The small subunit of exodeoxyribonuclease 7 from Chloroflexota posed a problem of mixed chemistry. Its largely helical surface set leucines, valines and aromatic rings beside acidic and basic groups, so a partner had to cover nonpolar side chains while accommodating nearby charges.

Target sequence: MSDINELSFEDAYAELEAIVLKLESGELSLEESVALFERGRRLSEHCQTLLDQAELRVSRLTDDGRLEPMN

The starting design was a 93-residue minibinder with two helices.

Starting sequence: MEEAKKKAIEAAKKGDKKAKEEYKSGIEELRVYIERLDERLERMSAAAKKSKDEGIKALLEGLIEFLKGLKELLESFIEVLEKLEEKVEKKMQ

The two are predicted to dock like this:
């Protein structure tokens, strides 16, 4: 099982979506639901961390009116 | 016989209480994540309106769309957790 901290944003998002769908199905035991909930929470935190990093990079480019973006 | 049944009921209630507290804590944490997403969306929307660079504007608009998708996903996650918490709450009553 891959470590959550190594997942790309796309992979983490896809796994979180799969977890939500499984939980929404209502076919899980309480213990299975708690386990998936914990993983979903960690995936959500990871997504937020990746977004913090991306937002910081973009914010530096847009808030500094003296910098011209380069491709 | 009756004493053993009473102890088993109390143990089940203790396990259900712990599960309920875990769901409640996770829901509160996810709500904080959604508040942070809303703040990001506001900042990125303002930045996109201010940008004179069409490339940066397009990048920001793409990120905004993606963040809205993530917000909707987290909201669905909370709805499911609230249903699970409610089920546990009814079991405890």
């Amino acid at each position: 099982m891959s470590d959550i901290n190594e997942l790309s944003f796309e992979d983490a998002y896809a796994e979180l979506e799969a977890i939500v769908l499984k939980l929404e199905s209502g076919e899980l035991s309480l213990e299975e639901s708690v386990a998936l909930f914990e993983r979903g929470r960690r995936l959500s935190e990871h997504c937020q961390t990746l977004l913090d990093q991306a937002e910081l990079r973009v914010s530096r480019l847009t808030d500094d009116g003296r910098l011209e973006p380069m491709n | 016989m009756e004493e053993a049944k009473k102890k088993a009921i109390e143990a089940a209630k203790k396990g259900d209480k712990k599960a309920k507290e875990e769901y409640k804590s996770g829901i509160e944490e996810l709500r904080v994540y959604i508040e942070r997403l809303d703040e990001r969306l506001e900042r990125m929307s303002a930045a996109a309106k201010k940008s004179k660079d069409e490339g940066i504007k397009a990048l920001l608009e793409g990120l905004i769309e993606f963040l809205k998708g993530l917000k909707e996903l987290l909201e669905s996650f909370i709805e499911v957790l609230e249903k699970l918490e409610e089920k546990v709450e009814k079991k405890m009553q």

All structures here were predicted, and every judgment of binding was computed from them rather than measured. Each trial was made on, and compared with, the best design so far, called the working design.

## Trial 1: R40K/M92I

R40K/M92I exchanged one basic residue for another in the binder's first helix and put a branched side chain at the end of its second. The starting design had no reliable placement on the target, so neither old residue had assignable contacts. Predicted affinity was essentially unchanged, the placement stayed uncertain, and the pair was not kept.

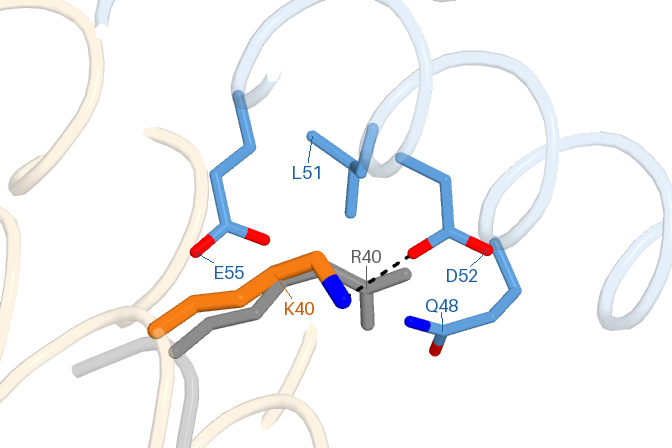
R40K is shown near target Gln48, Leu51, Asp52 and Glu55, with the old side chain gray, the new one orange and target residues blue. The close-ups each come from a single predicted structure, whose polar contacts are dashed; the text follows the consensus of the predictions, so the two can differ.

## Trial 2: R36K

R36K kept a positive charge in the first helix, where Arg36 had no known partner. The variant ranked worse. Without a settled pose, no contact could explain why.

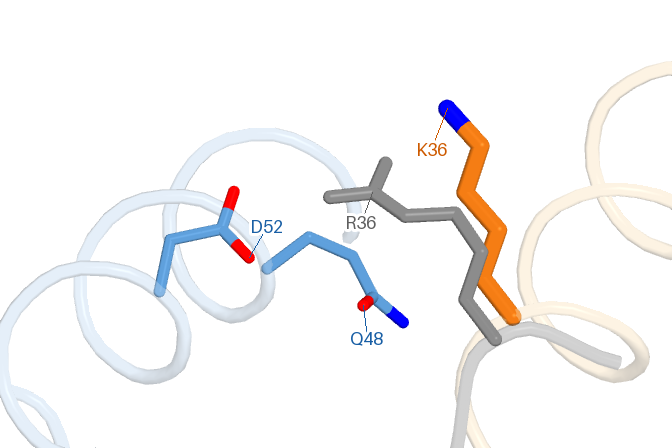
R36K is shown with target Gln48 and Asp52.

## Trial 3: L70V

L70V shortened a second-helix leucine whose contacts were likewise undefined. Predicted affinity fell, and the pose remained unresolved. Valine generally suits helices less well than leucine, which may have contributed.

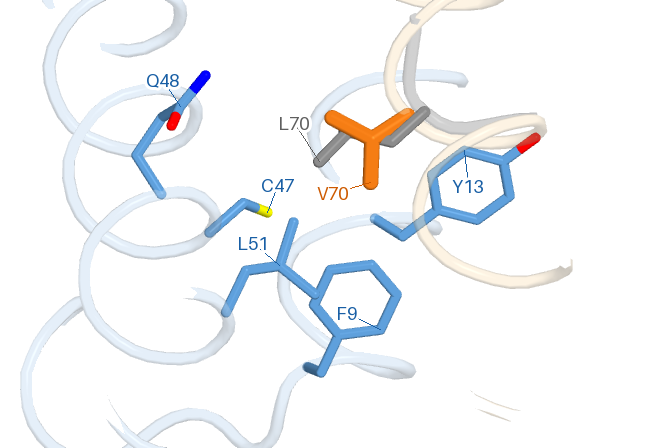
L70V appears beside target Phe9, Tyr13 and Leu51.

## Trial 4: E29H

E29H exchanged a first-helix carboxylate, with no established partner, for an imidazole ring. By the model, this variant was less likely to bind. It too lacked a dependable pose, leaving the cause open.

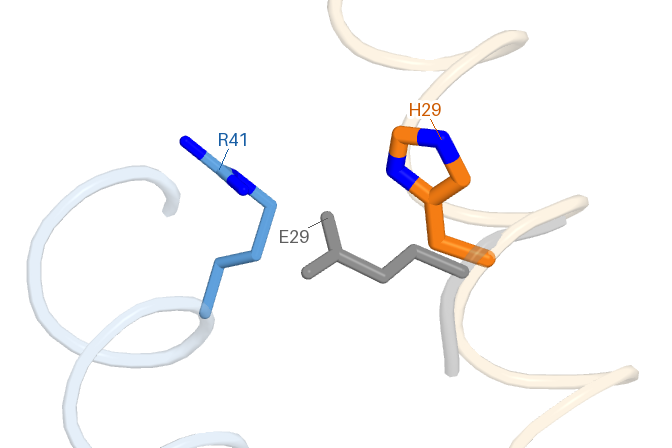
E29H is drawn with target Arg41.

## Trial 5: E22F/F77Y

E22F/F77Y made a first-helix acid aromatic and added a hydroxyl to a second-helix ring, neither yet located against the target. The pair ranked worse. No clear interface emerged, and the two effects could not be separated.

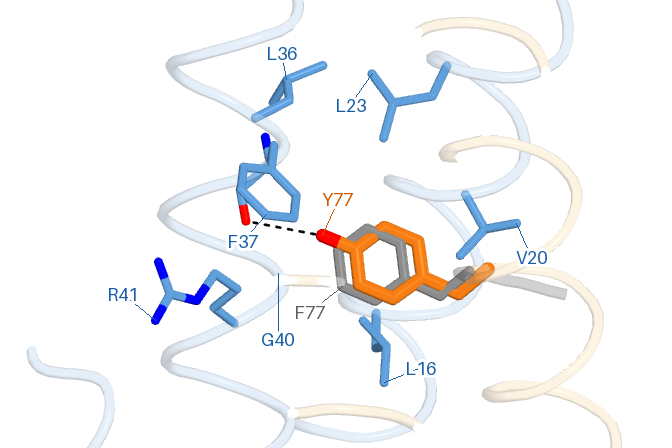
F77Y is shown among target Leu16, Val20, Leu23 and Phe37.

## Trial 6: R40N/F66S

R40N/F66S put a small polar residue in each helix in place of a large one with unknown contacts. Predicted affinity declined. The pose was still uncertain, and either the lost charge or the lost ring could have mattered.

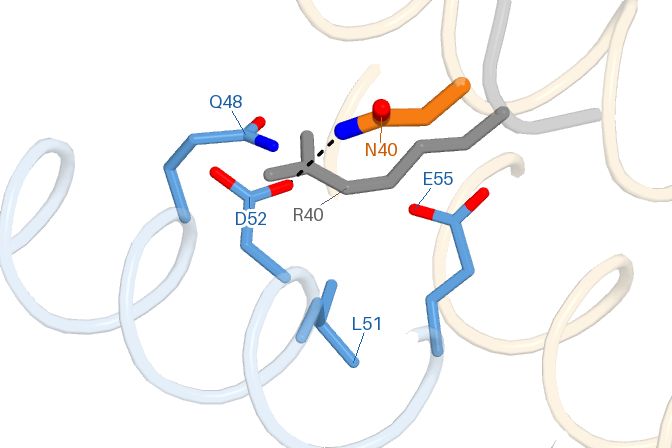
R40N appears with target Gln48, Leu51, Asp52 and Glu55.

## Trial 7: G26V/K52M

G26V/K52M added nonpolar side chains at a first-helix glycine and a loop lysine, both without defined contacts. The variant ranked worse and offered no trustworthy pose to explain it. The starting sequence remained the working design.

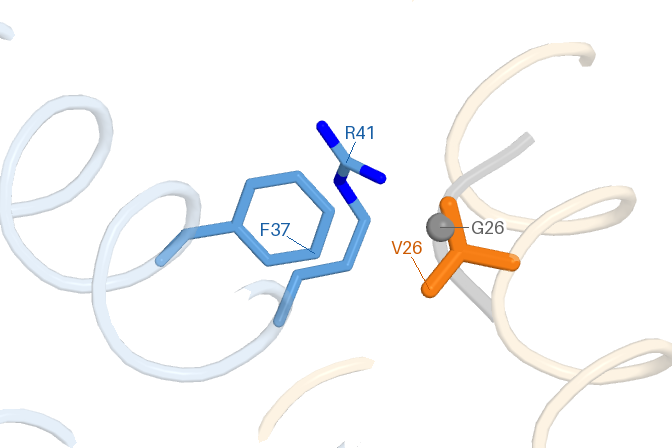
G26V is drawn beside target Phe37 and Arg41.

## Trial 8: M44Y

M44Y replaced a flexible methionine, late in the first helix and without assignable contacts, with tyrosine. Predicted affinity rose sharply, and this became the working design. The binder now took a defined position, with Tyr44 lying against target Glu55. A rigid ring with a polar tip plausibly suited that charged patch, although one contact hardly explained the whole change.

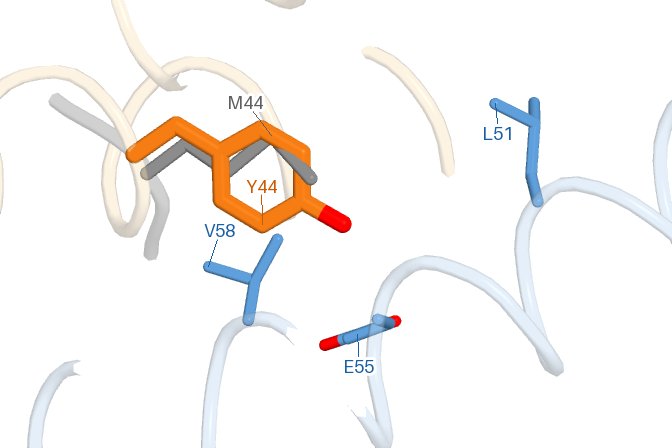
M44Y is shown with target Leu51, Glu55 and Val58.

## Trial 9: L37I/L73D

L37I/L73D altered two binder leucines. Leu37 in the first helix had grazed target Gln48 and Leu51, while Leu73 in the second had rested on target Tyr13, Leu16, Glu17 and Val20. The variant ranked far worse and lost its defined pose. A carboxylate among nonpolar groups and beside Glu17 was the likelier cause, though it was not tested alone.

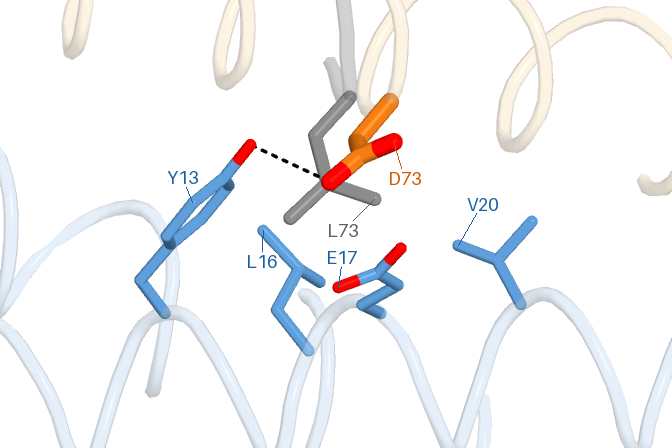
L73D appears among target Tyr13, Leu16, Glu17 and Val20.

## Trial 10: L37K/L74I

L37K/L74I put a charge at the lightly engaged Leu37 and an isomer at Leu74, which had brushed target Leu16, Ser44 and Gln48. By the model, binding became much less likely, and no reliable pose survived. Such light contacts explained little; the leucines may instead have supported packing between the binder's own helices.

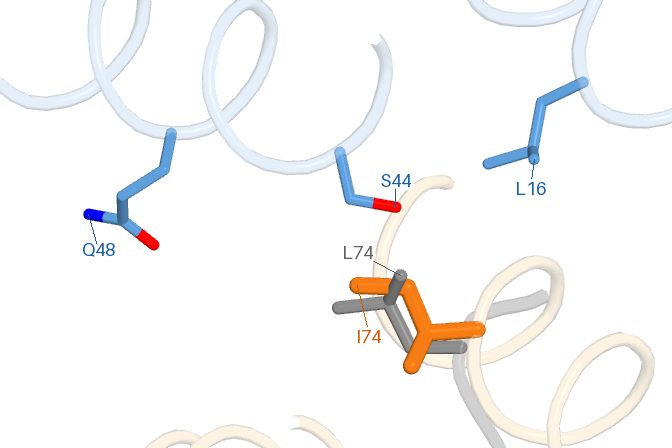
L74I is drawn with target Leu16, Ser44 and Gln48.

## Trial 11: E22R/Y23R

E22R/Y23R placed adjacent arginines in the first helix. Binder Glu22 had sat near the like charge of target Glu38, and Tyr23 had covered target Val34 and Phe37. Predicted affinity fell.

Arg22 now approached target Arg41, trading one repulsion for another, and Arg23 retained only Phe37. Binder Leu84 reached target Ser33, but binder Glu29 and Phe77 lost their packing on Arg41 and Phe37, respectively. Added positive charge probably suited this region poorly.

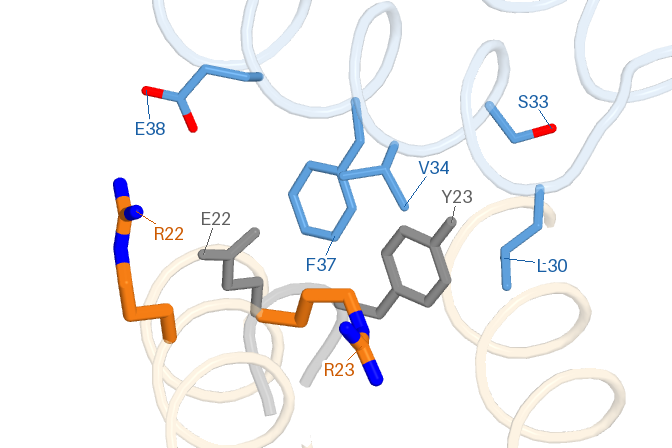
E22R/Y23R is shown near target Val34, Phe37 and Glu38.

## Trial 12: G26R

G26R introduced a long cation where binder Gly26 had just skimmed target Phe37. The variant ranked far worse, and its placement became uncertain. The helix may have passed too close to the target to admit a large side chain, a reading compatible with the earlier valine-containing pair.

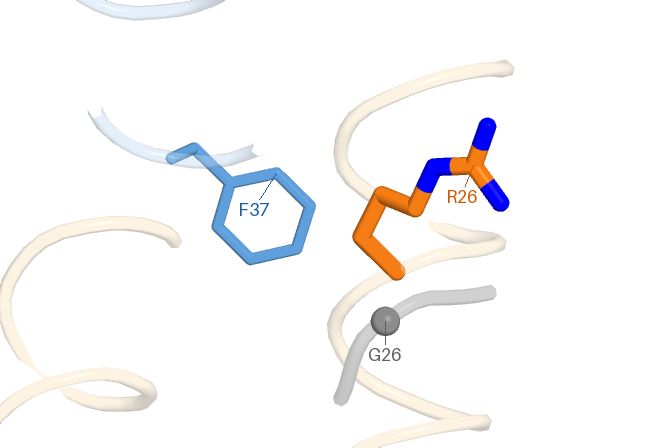
G26R appears beside target Phe37.

## Trial 13: Y23I

Y23I substituted a smaller, aliphatic side chain for the tyrosine on target Val34 and Phe37. The variant was much more likely to bind, by the model, and became the working design.

Ile23 kept only the Phe37 contact, but the interface shifted elsewhere. Binder Ser25 hydrogen-bonded to target Arg41, and binder Leu84 and Val88 settled on target Ser33 and Leu30. Binder Glu29 left both Arg41 and the like charge of target Glu45, while Leu70 lost target Phe9. A compact nonpolar residue apparently let the helices seat better, without the charge that arginine had brought.

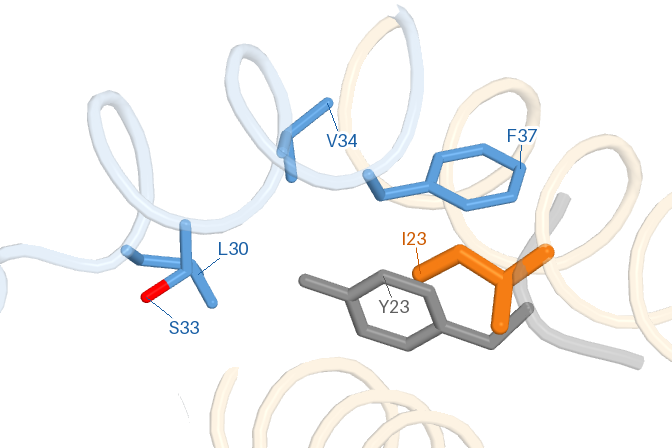
Y23I is drawn with target Leu30, Ser33, Val34 and Phe37.

## Trial 14: E65N/F77D

E65N/F77D changed two second-helix residues. Glu65 had made no consistent target contact, whereas Phe77 had nestled against target Leu16, Val20, Leu23 and Gly40. Predicted affinity dropped steeply, and the pose was no longer dependable. Exchanging a ring for a charge in that hydrophobic patch was the probable cause, although the pairing prevented a firm assignment.

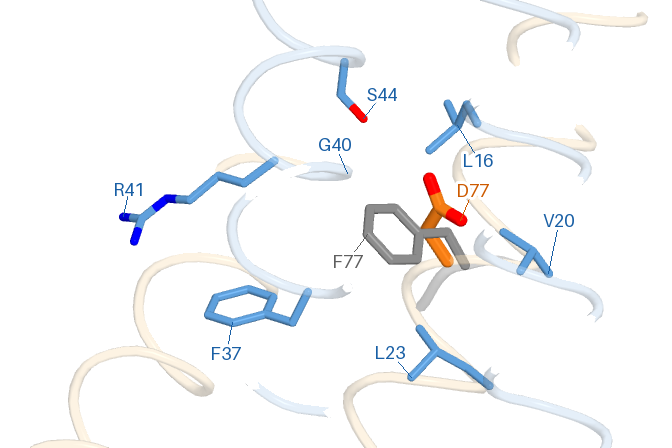
F77D is overlaid on the earlier design's pose, near target Leu16, Val20, Leu23 and Gly40.

## Trial 15: R40N

R40N was now tried alone. Binder Arg40 had formed salt bridges with target Asp52 and Glu55, hydrogen-bonded to Gln48 and lain along Leu51. The variant ranked worse. Asn40 only grazed Glu55, and binder Leu70 regaining target Phe9 did not compensate. A short, neutral amide presumably lacked the reach and charge for this acidic patch.

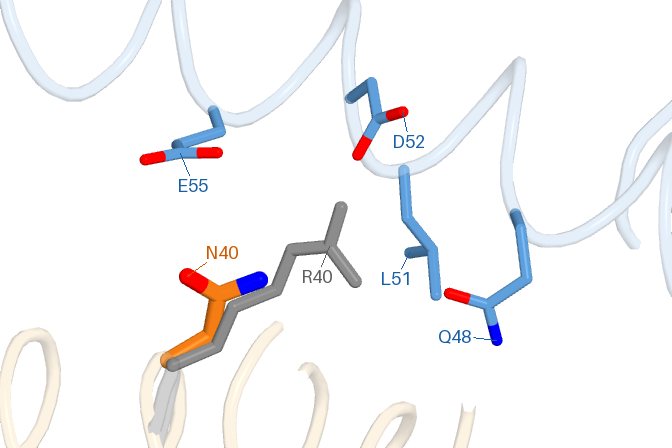
R40N is shown facing target Gln48, Leu51, Asp52 and Glu55.

## Trial 16: R40K

R40K preserved the charge of the same arginine, which had engaged target Gln48, Leu51, Asp52 and Glu55. Predicted affinity fell. Lys40 kept both salt bridges and packed against Glu55, but lost Gln48 and Leu51. Arginine's broad guanidinium group apparently supplied more than charge. The neutral result with lysine in the first trial had come alongside M92I and without a settled pose.

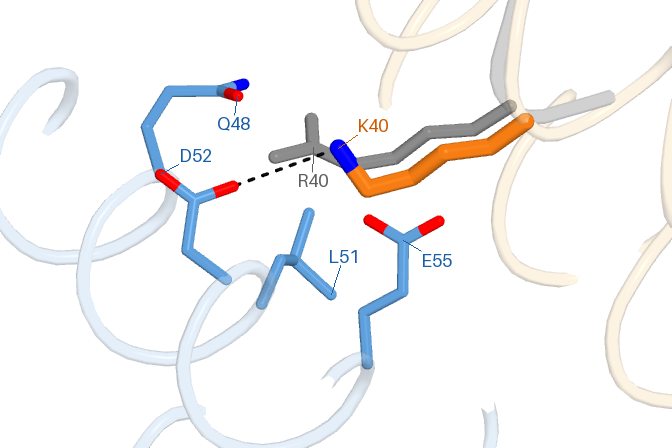
R40K appears facing target Gln48, Leu51, Asp52 and Glu55.

## Trial 17: L63F/G69K

L63F/G69K enlarged two second-helix residues. Leu63 had only brushed target Val58, and the backbone of Gly69 had hydrogen-bonded to target Tyr13. The pair ranked better and was carried forward.

Phe63 spread across target Leu51, Ala54, Glu55 and Val58, and binder Leu59 gained target Leu61. Lys69 made only slight contact with Tyr13, without the hydrogen bond. The ring probably filled space that leucine had left open, but lysine's greater helix propensity could also have helped, and neither replacement was isolated.

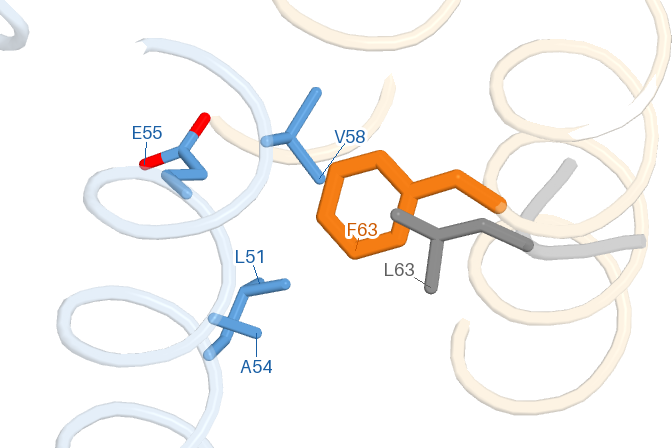
L63F is drawn with target Leu51, Ala54, Glu55 and Val58.

## What the predictions favored

The best design overall carried Y23I/M44Y/L63F/G69K. It ranked far better than the start and had a confidently predicted interface.

Final sequence: MEEAKKKAIEAAKKGDKKAKEEIKSGIEELRVYIERLDERLERYSAAAKKSKDEGIKALLEGFIEFLKKLKELLESFIEVLEKLEEKVEKKMQ

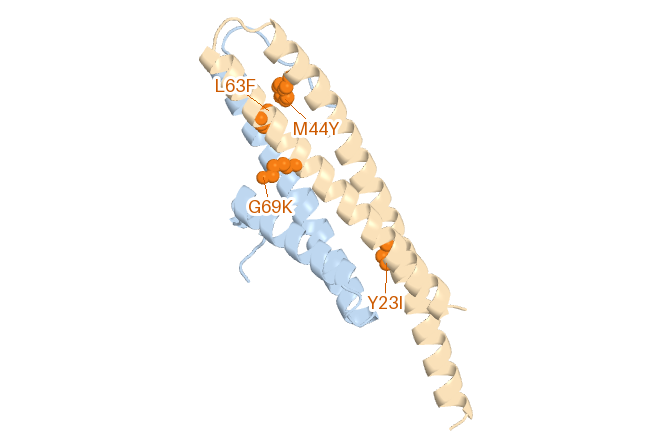
The final complex is shown with the target pale blue, the binder pale orange and side chains differing from the start as orange spheres.

The predictions favored a long nonpolar face on the binder's second helix. Phe63 covered the target's Leu51–Val58 patch, Phe66 and Leu70 met target Phe9, and Leu73, Phe77 and Val80 followed the target helix from Tyr13 to Glu24. Binder Leu81, Leu84 and Val88 extended that face to target Phe37, Ser33 and Leu30.

The first helix supplied most of the polar recognition. Binder Arg40, preferred to both lysine and asparagine, paired with target Asp52 and Glu55, and Glu55 also took a salt bridge from Arg43 and a hydrogen bond from Tyr44. Binder Glu22, Ser25 and Glu29 engaged target Arg41, with compact Ile23 against target Phe37.

The model disfavored a bulky cation at binder position 26 and, in paired replacements, aspartate at 73 or 77, arginines at 22 and 23, and changes to Leu37 together with Leu73 or Leu74. It favored keeping charge off the target's hydrophobic patches and meeting its charged residues with complementary side chains long enough to reach them.